Target, a DUF1905 domain-containing protein from Clavibacter: MDDDLPLDFTAPLEVWEARREFMTSVTVPVELGGMLQELGEAGRRGFGSVPVRVRVGLTTWRTSVFPKGDGTWMLPVKRAVRDAQALEVGGPVHVHLEPLG

Starting antibody Fv: VH: EVQLQESGPSLVKPSQTLSLTCSVTGDSGTFNILSWIRKFPGNKLEYMGYIKSSGRTFYHPSLKSRISITRDTSKNQYYLQLNSVTTEDTATYYCARNGGDYWGQGTSVTVSS VL: DIVLTQSPATLSVTPGDSVSLSCRASQSVGLHLHWYQQKSHESPRLLIKYALMRLSGIPSRFSGSGSGTDFTLSINSVETEDFGMYFCQQDESDAQTFGGGTKLEIK

Backbone model:
């Protein structure tokens, strides 16, 4: 797949796991879900995750997006990224995604 | 609903080729990875490899010279061939789809003289 | 290969007990760690994918935690139907691997 086209969206930062590690995420909206599935198909892993390069503000990192089953995808946002970009739970996160496939 | 069923011989002699079929029904998704996994006596699971809808395959390095995974898309069937089997290949063989959300029932294969 | 080490090998409990099963990876797998239950004469059943995501239809007493190299499957108030084998699996690499399993058995 040739997928140089970026995916841009804004979504609220949500608590995903509050216990020990306080994991947060953003949901890739359904409007981009089909495109992400098509663009990421070649790089898709056994459980359907898609490897991505992510940019939020000045922070760029690699991770995977995980299908939620309803046409949306979960993008994990670790504490280091939250701290680097001063993200707050409930606040908007402006995301640039690039499938690595 | 996706359903998978493995079929093939239950007994194979050493040095022969093990050939198994996975028949898939109910799959309407656009993402298609079909995996072969086996479970040895003693509850040890081994991932063998996959085939993607594109036809791209991956074979676990420990099996690479002996394994082949192929498909017939018109029949929605997937095939495992394992060459030159020994008694250490005695296991229950499974096919699994969509990353392991759906597993077949498994088929028991004994390699013995 | 990425080695997954599960502990304990066997866990003997009474229904109603709460337990934690450990899976440790020899190198980071991020969140690419999945948990299965397998009962005698049955196929594996996926419980948790991506370390944290409980599948629809899996009872809420099951939960997953961890990332990187250290992962835990927790079962709050074990029920009689929960006894069996539990496996972790990583797919960070195409050369996927499984842990050796934890047997959950009745005391």
């Amino acid at each position: 797949m040739d997928d140089d086209l970026p995916l841009d969206f804004t979504a609220p930062l949500e608590v995903w796991e509050a216990r020990r590690e306080f994991m947060t995420s953003v949901t890739v909206p359904v409007e981009l879900g089909g495109m992400l599935q098509e663009l990421g198909e070649a790089g898709r892993r056994g459980f359907g995750s898609v490897p991505v390069r992510v940019r939020v503000g000045l922070t760029t990192w690699r991770t995977s997006v995980f299908p939620k089953g309803d046409g949306t995808w979960m993008l994990p946002v670790k504490r280091a990224v939250r701290d680097a970009q001063a993200l707050e739970v409930g606040g908007p996160v402006h995301v640039h995604l690039e499938p690595l496939g | 609903e996706v359903q998978l069923q493995e079929s093939g011989p239950s007994l194979v002699k050493p040095s022969q080729t093990l050939s198994l079929t996975c028949s898939v029904t109910g799959d309407s998704g656009t993402f298609n990875i079909l995996s072969w996994i086996r479970k040895f006596p003693g509850n040890k699971l081994e991932y063998m490899g996959y085939i993607k809808s594109s036809g791209r395959t991956f074979y676990h390095p420990s099996l690479k010279s002996r394994i082949s995974i192929t498909r017939d898309t018109s029949k929605n069937q997937y095939y495992l061939q394992l060459n030159s089997v020994t008694t250490e290949d005695t296991a229950t063989y499974y096919c699994a789809r969509n990353g392991g959300d759906y597993w077949g029932q498994g088929t028991s294969v004994t390699v013995s003289s | 290969d990425i080695v997954l080490t599960q502990s304990p090998a066997t866990l003997s409990v009474t229904p109603g007990d709460s337990v934690s099963l450990s899976c440790r990876a020899s190198q980071s797998v991020g969140l690419h760690l999945h948990w299965y239950q397998q009962k005698s004469h049955e196929s594996p059943r996926l419980l948790i994918k991506y370390a944290l995501m409980r599948l629809s239809g899996i009872p809420s007493r099951f939960s997953g935690s961890g990332s990187g190299t250290d992962f835990t499957l927790s079962i709050n108030s074990v029920e009689t139907e929960d006894f069996g084998m539990y496996f972790c699996q990583q797919d960070e690499s195409d050369a996927q691997t499984f842990g050796g399993g934890t047997k959950l058995e009745i005391k």

The site centres on the target loop G43 to S49, which includes R44, R45 and F47. Beside it are a helix bearing Q37 and E41, and strands bearing W16, M23, S64, F66, P67 and M74. Antibody residues are marked heavy or light and numbered sequentially along each chain; unmarked residues belong to the target. Nothing here is measured, and all structures and binding effects are computational predictions. Each mutant is compared with the parent, the best design up to that point.

Heavy F31Y + heavy D101F gives a much poorer predicted binder. In the parent, heavy F31 in CDR-H1 rests against E41, R44 and G48, while heavy D101 in CDR-H3 only grazes F47. The mutant cannot be placed reliably on the target, so its contacts offer no explanation and neither change can be singled out.

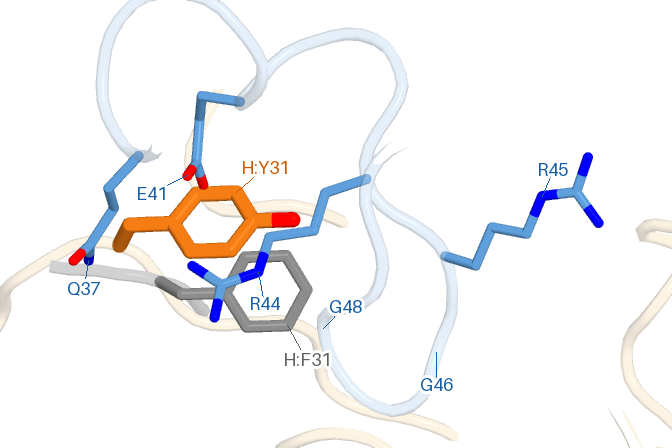
Heavy F31Y overlaid on the parent's pose near E41, R44 and G48, with the old side chain gray, the new one orange and target residues blue. Dashes in these pictures mark polar contacts in a single prediction; the description keeps to bonds found in a majority of the models.

With light H32L, predicted binding is much stronger. This CDR-L1 position lies against R45 and F66 with either side chain, and leucine may fit between them better than the imidazole ring does. Elsewhere, heavy K52, S53 and S54 gain hydrogen bonds to G43 and E41, so the benefit may not be purely local. This mutant becomes the parent.

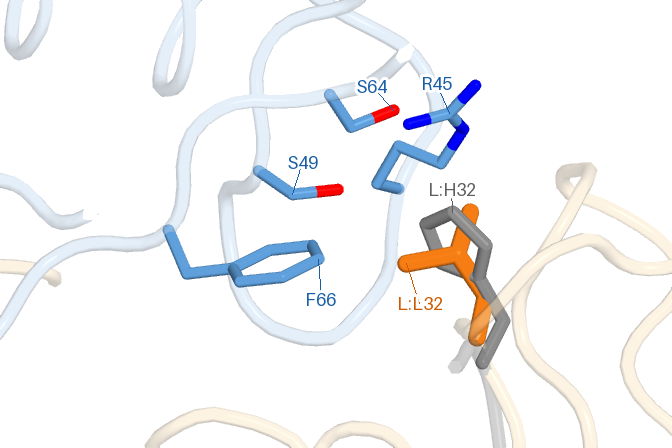
Light H32L with R45, S49 and F66.

Light L32F is expected to reduce affinity sharply. Phenylalanine keeps the contacts with R45 and F66 and also reaches S49, but heavy S53 and S54 lose their bonds to E41, and heavy G99 its backbone bond to G46. The ring is probably too bulky here.

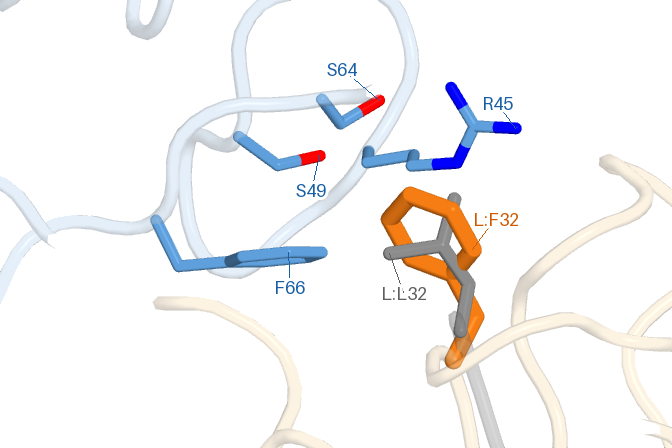
Light L32F with R45, S49 and F66.

Predicted binding is weaker with light M53I. Both side chains touch W16 and M74 from CDR-L2, though the mutant loses the contact of light K49 with F47 and a backbone bond from light E92 to R45. Flexible methionine may follow this hydrophobic surface better than branched isoleucine.

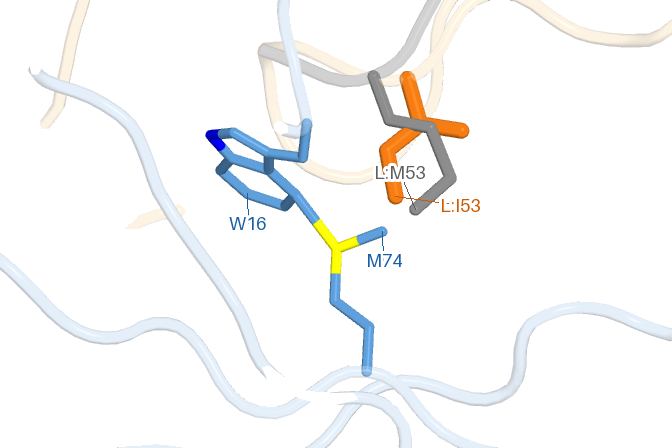
Light M53I with W16 and M74.

Light D91E makes a poorer predicted binder. Light D91 in CDR-L3 hydrogen bonds to the backbone of both G46 and F47. Glutamate keeps the bond to G46 and engages R44 and R45, but lets go of F47. With the charge unchanged, the extra methylene seems to carry the carboxylate out of position.

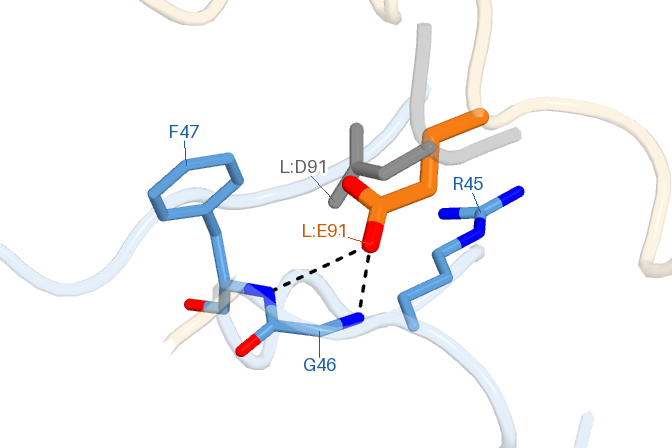
Light D91E with R45, G46 and F47.

Light L32N is expected to enhance affinity. Asparagine stays against R45 and trades the F66 contact for a hydrogen bond to S49, while light Y50 regains a contact with P67. A compact side chain with a polar tip appears to suit this spot, even though heavy S53 and S54 lose their bonds to E41. Light N32 is carried forward.

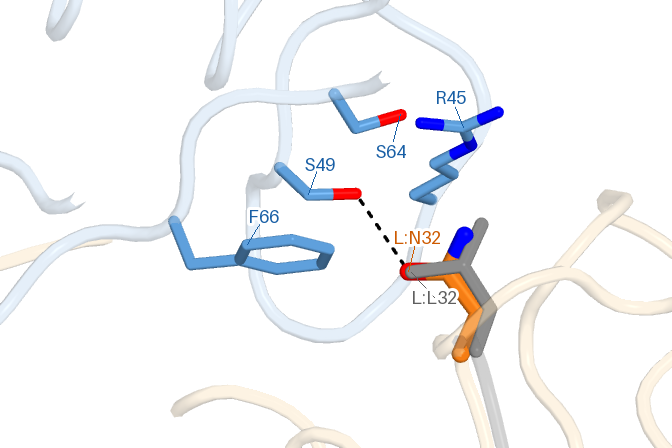
Light L32N with R45, S49 and F66.

Heavy S53K weakens predicted binding. Neither serine nor lysine makes a lasting contact from this CDR-H2 position, and no salt bridge forms with nearby E41. The contacts do not explain the loss.

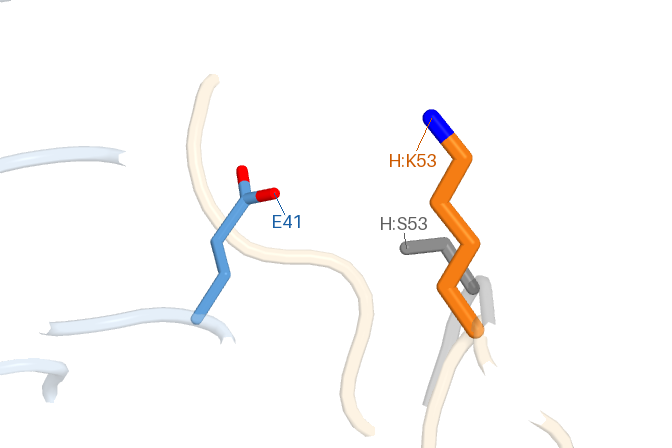
Heavy S53K with E41.

Light D94R leaves predicted binding about the same. Light D94 in CDR-L3 forms a salt bridge with R44, which arginine can only lie against. In the mutant, light E92 picks up a salt bridge and a backbone bond to R44, which may cushion the charge reversal. The parent is kept.

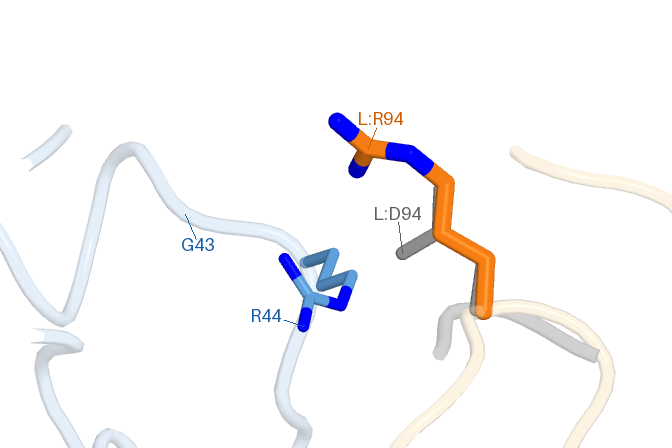
Light D94R with G43 and R44.

With light D91N, predicted binding is far weaker. The parent's aspartate bonds to the G46 and F47 backbone, whereas the mutant has no dependable bound structure to inspect. Since the two side chains are nearly the same shape, the carboxylate probably matters: it accepts hydrogen bonds on both oxygens, and the amide turns one of these into a donor.

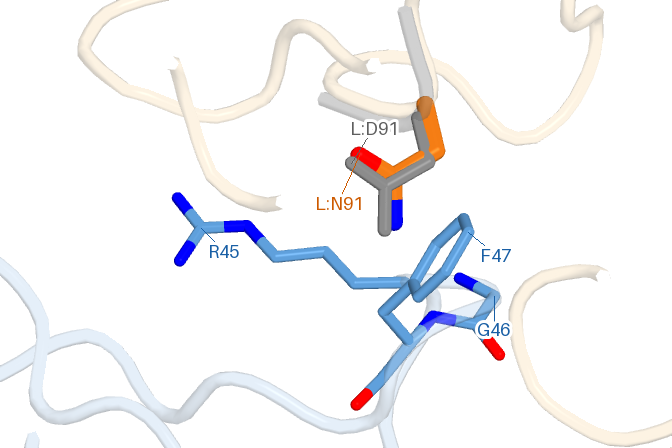
Light D91N overlaid on the parent's pose near R45, G46 and F47.

Light D91S is a poorer predicted binder than the parent. Serine still touches G46 and F47, but a single backbone-to-backbone bond with G46 replaces the aspartate's bonds to both. New heavy-chain contacts with E41 do not make up the difference. Together, the changes at light 91 suggest that both the length and the charge of aspartate count.

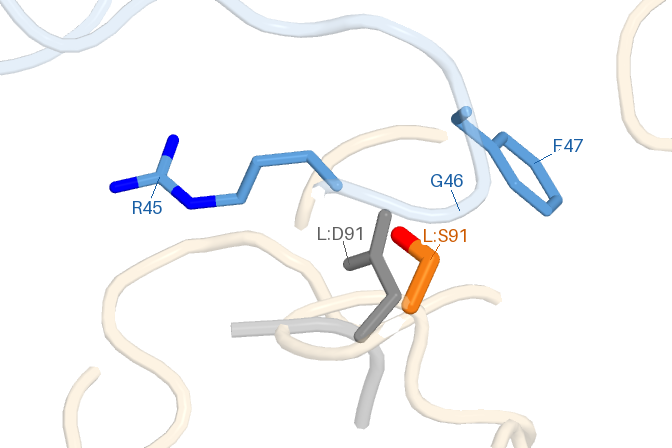
Light D91S with R45, G46 and F47.

Light N32K is expected to reduce affinity greatly. Lysine preserves the hydrogen bond to S49 but brings a positive charge next to R45, and heavy K52 and R56 lose their bonds to the target backbone around G43. Repulsion is the likely cause, perhaps aggravated by the longer side chain.

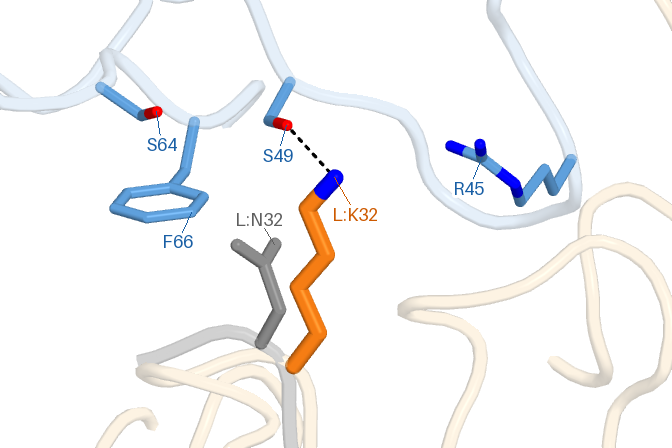
Light N32K with R45, S49 and F66.

Heavy F31Y, now on its own, has little effect on predicted binding. In this parent, heavy F31 touches Q37, G40, E41, G48, P67 and W73. Tyrosine lies against E41, F47 and G48 and hydrogen bonds to the R45 backbone, apparently an even trade, and the parent is kept. This casts suspicion on heavy D101F in the first mutant, although that had a different parent.

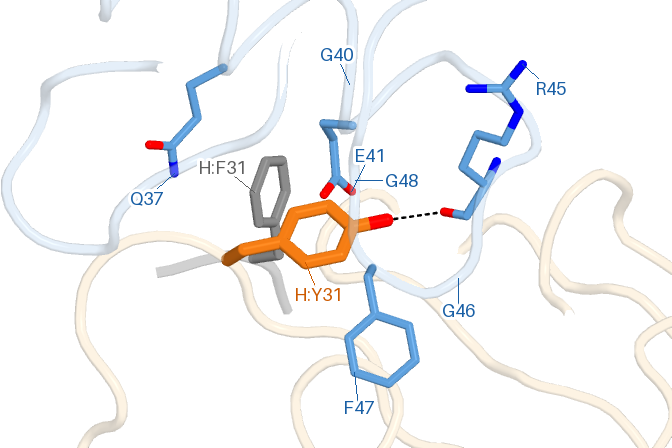
Heavy F31Y with Q37, E41, R45, F47 and G48.

Heavy R56G + light E92R gives much weaker predicted binding. Glycine removes the bonds from heavy R56 in CDR-H2 to the A42 and G43 backbone. Arginine at light 92 gives up the salt bridge with R45, making only a backbone bond to it. Losing an acid beside R45 is a plausible cause, but this mutant cannot separate the two changes.

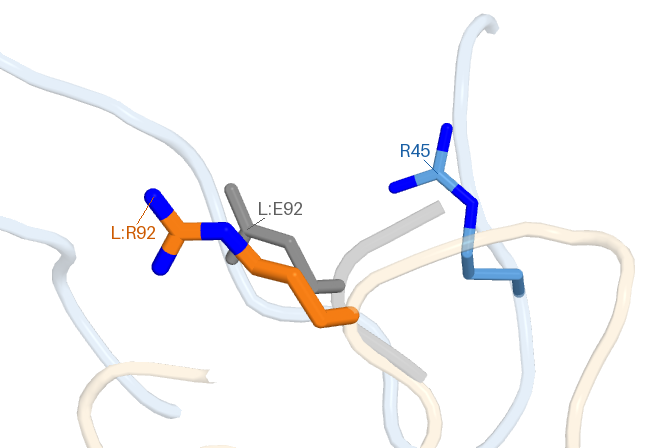
Light E92R with R45.

Light G30E + light Y50F is a better predicted binder. Where glycine made no lasting contact, light E30 in CDR-L1 forms a salt bridge with R45, touches T63 and hydrogen bonds to the side chain and backbone of S64. Light F50 in CDR-L2 loses the tyrosine's bond to the F47 backbone, but stays against F47, F66 and P67 and adds S49. Light L31 also gains M23 and M74. An acid beside R45 and a ring among nonpolar residues both make chemical sense, and the pair enters the parent with the credit undivided.

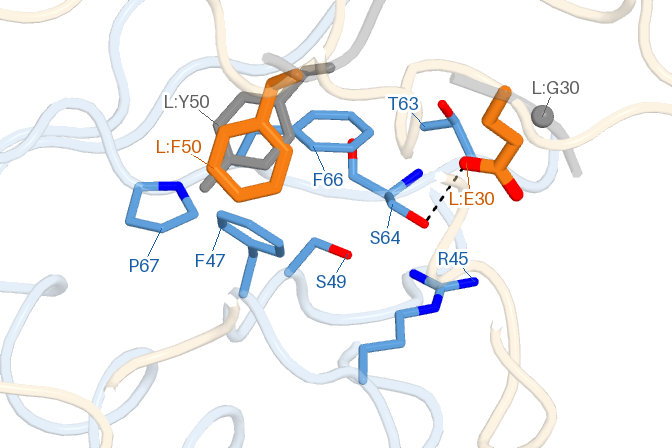
Light G30E + light Y50F with R45, F47, S64, F66 and P67.

Predicted binding becomes far weaker with heavy G99I + light F50V. Isoleucine presses against F47, which heavy G99 in CDR-H3 only brushed. Valine touches W16 and F66 but gives up the ring's contacts with F47, S49 and P67, and light L31 loses M23 and M74. The missing ring, crowding at heavy 99, or both could be responsible.

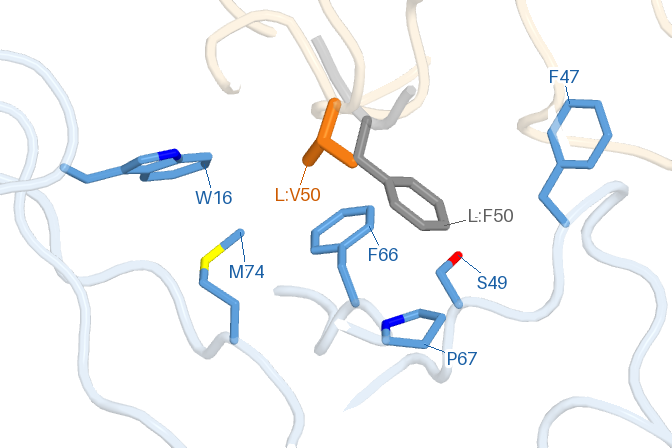
Light F50V with W16, F47, F66 and P67.

Heavy G99D + light D91L is expected to cut affinity heavily. Leucine still touches F47 but cannot supply the aspartate's bonds to the loop backbone, and the new aspartate at heavy 99 hardly reaches F47. The antibody settles differently on the target, and light E30 loses its bond to the S64 backbone. The result fits the other losses at light 91, though heavy D99 may contribute.

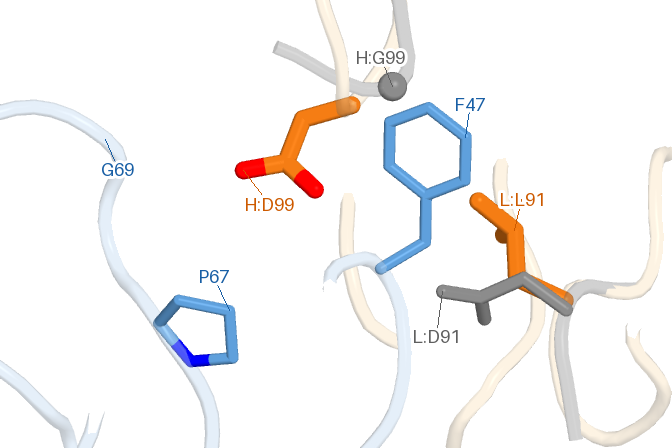
Heavy G99D + light D91L near F47, P67 and G69, with the parent overlaid on the mutant's pose.

Light E30G + light D91S weakens predicted binding. Returning to glycine removes the salt bridge with R45 and the bonds to S64, while serine again makes just a backbone bond to G46. Light D91S was already unfavorable alone in an earlier parent, so this does not establish how much light E30 is worth.

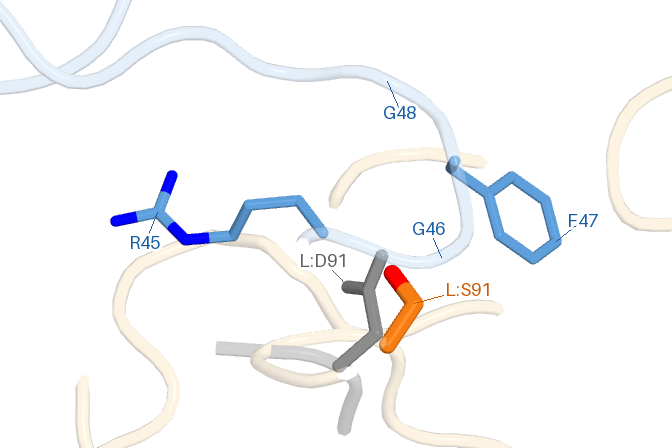
Light D91S with R45, G46, F47 and G48.

Heavy R56I + heavy G99A is about level with the parent as a predicted binder. Isoleucine gives up the bonds to the A42 and G43 backbone but also removes a positive charge near R44, and heavy K52 gains a bond to A42. Alanine fits against G46 and F47. Gains and losses may cancel, and neither change is kept. Heavy R56 seems replaceable here, which points tentatively to light E92R as the problem when paired with heavy R56G.

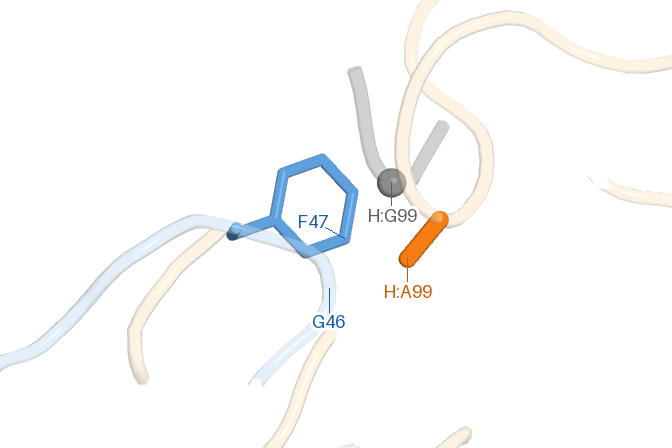
Heavy G99A with G46 and F47.

The best design carries light G30E + light H32N + light Y50F. It is a much better predicted binder than the start, and its interface is modelled with confidence.

Final antibody Fv: VH: EVQLQESGPSLVKPSQTLSLTCSVTGDSGTFNILSWIRKFPGNKLEYMGYIKSSGRTFYHPSLKSRISITRDTSKNQYYLQLNSVTTEDTATYYCARNGGDYWGQGTSVTVSS VL: DIVLTQSPATLSVTPGDSVSLSCRASQSVELNLHWYQQKSHESPRLLIKFALMRLSGIPSRFSGSGSGTDFTLSINSVETEDFGMYFCQQDESDAQTFGGGTKLEIK

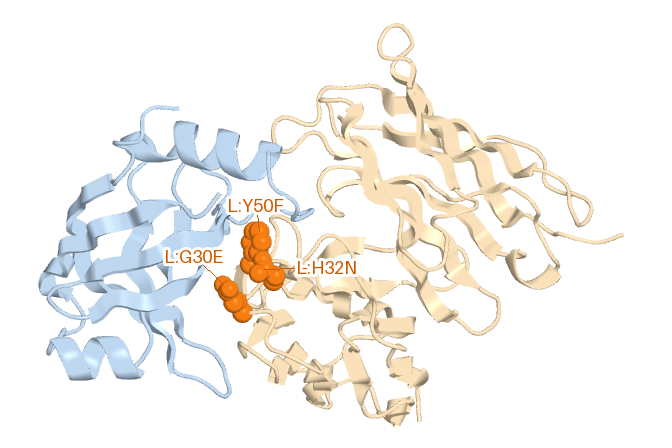
The final complex, with the target pale blue, the antibody pale orange and the side chains that differ from the start as orange spheres.

Against this target, the predictions favor a light chain that grips the loop from R45 to S49. Light 91 needs aspartate to bond to the G46 and F47 backbone; glutamate, asparagine and serine all do worse. Light 32 prefers a compact, neutral side chain, best of all asparagine reaching S49, while phenylalanine and lysine should be avoided. Acids at light 30 and 92 pair with R45 in the best design, though neither is tested alone, and added positive charge beside R45 is disfavored. The charge facing R44 from light 94 matters less.

On the nonpolar surface, the predictions favor an aromatic ring at light 50 against F47, F66 and P67, and methionine over isoleucine at light 53 against W16 and M74. In the heavy chain, position 31 accepts phenylalanine or tyrosine beside E41, and position 53 does better with serine than lysine. Heavy 99 is safest kept small, although larger residues appear there only alongside other changes.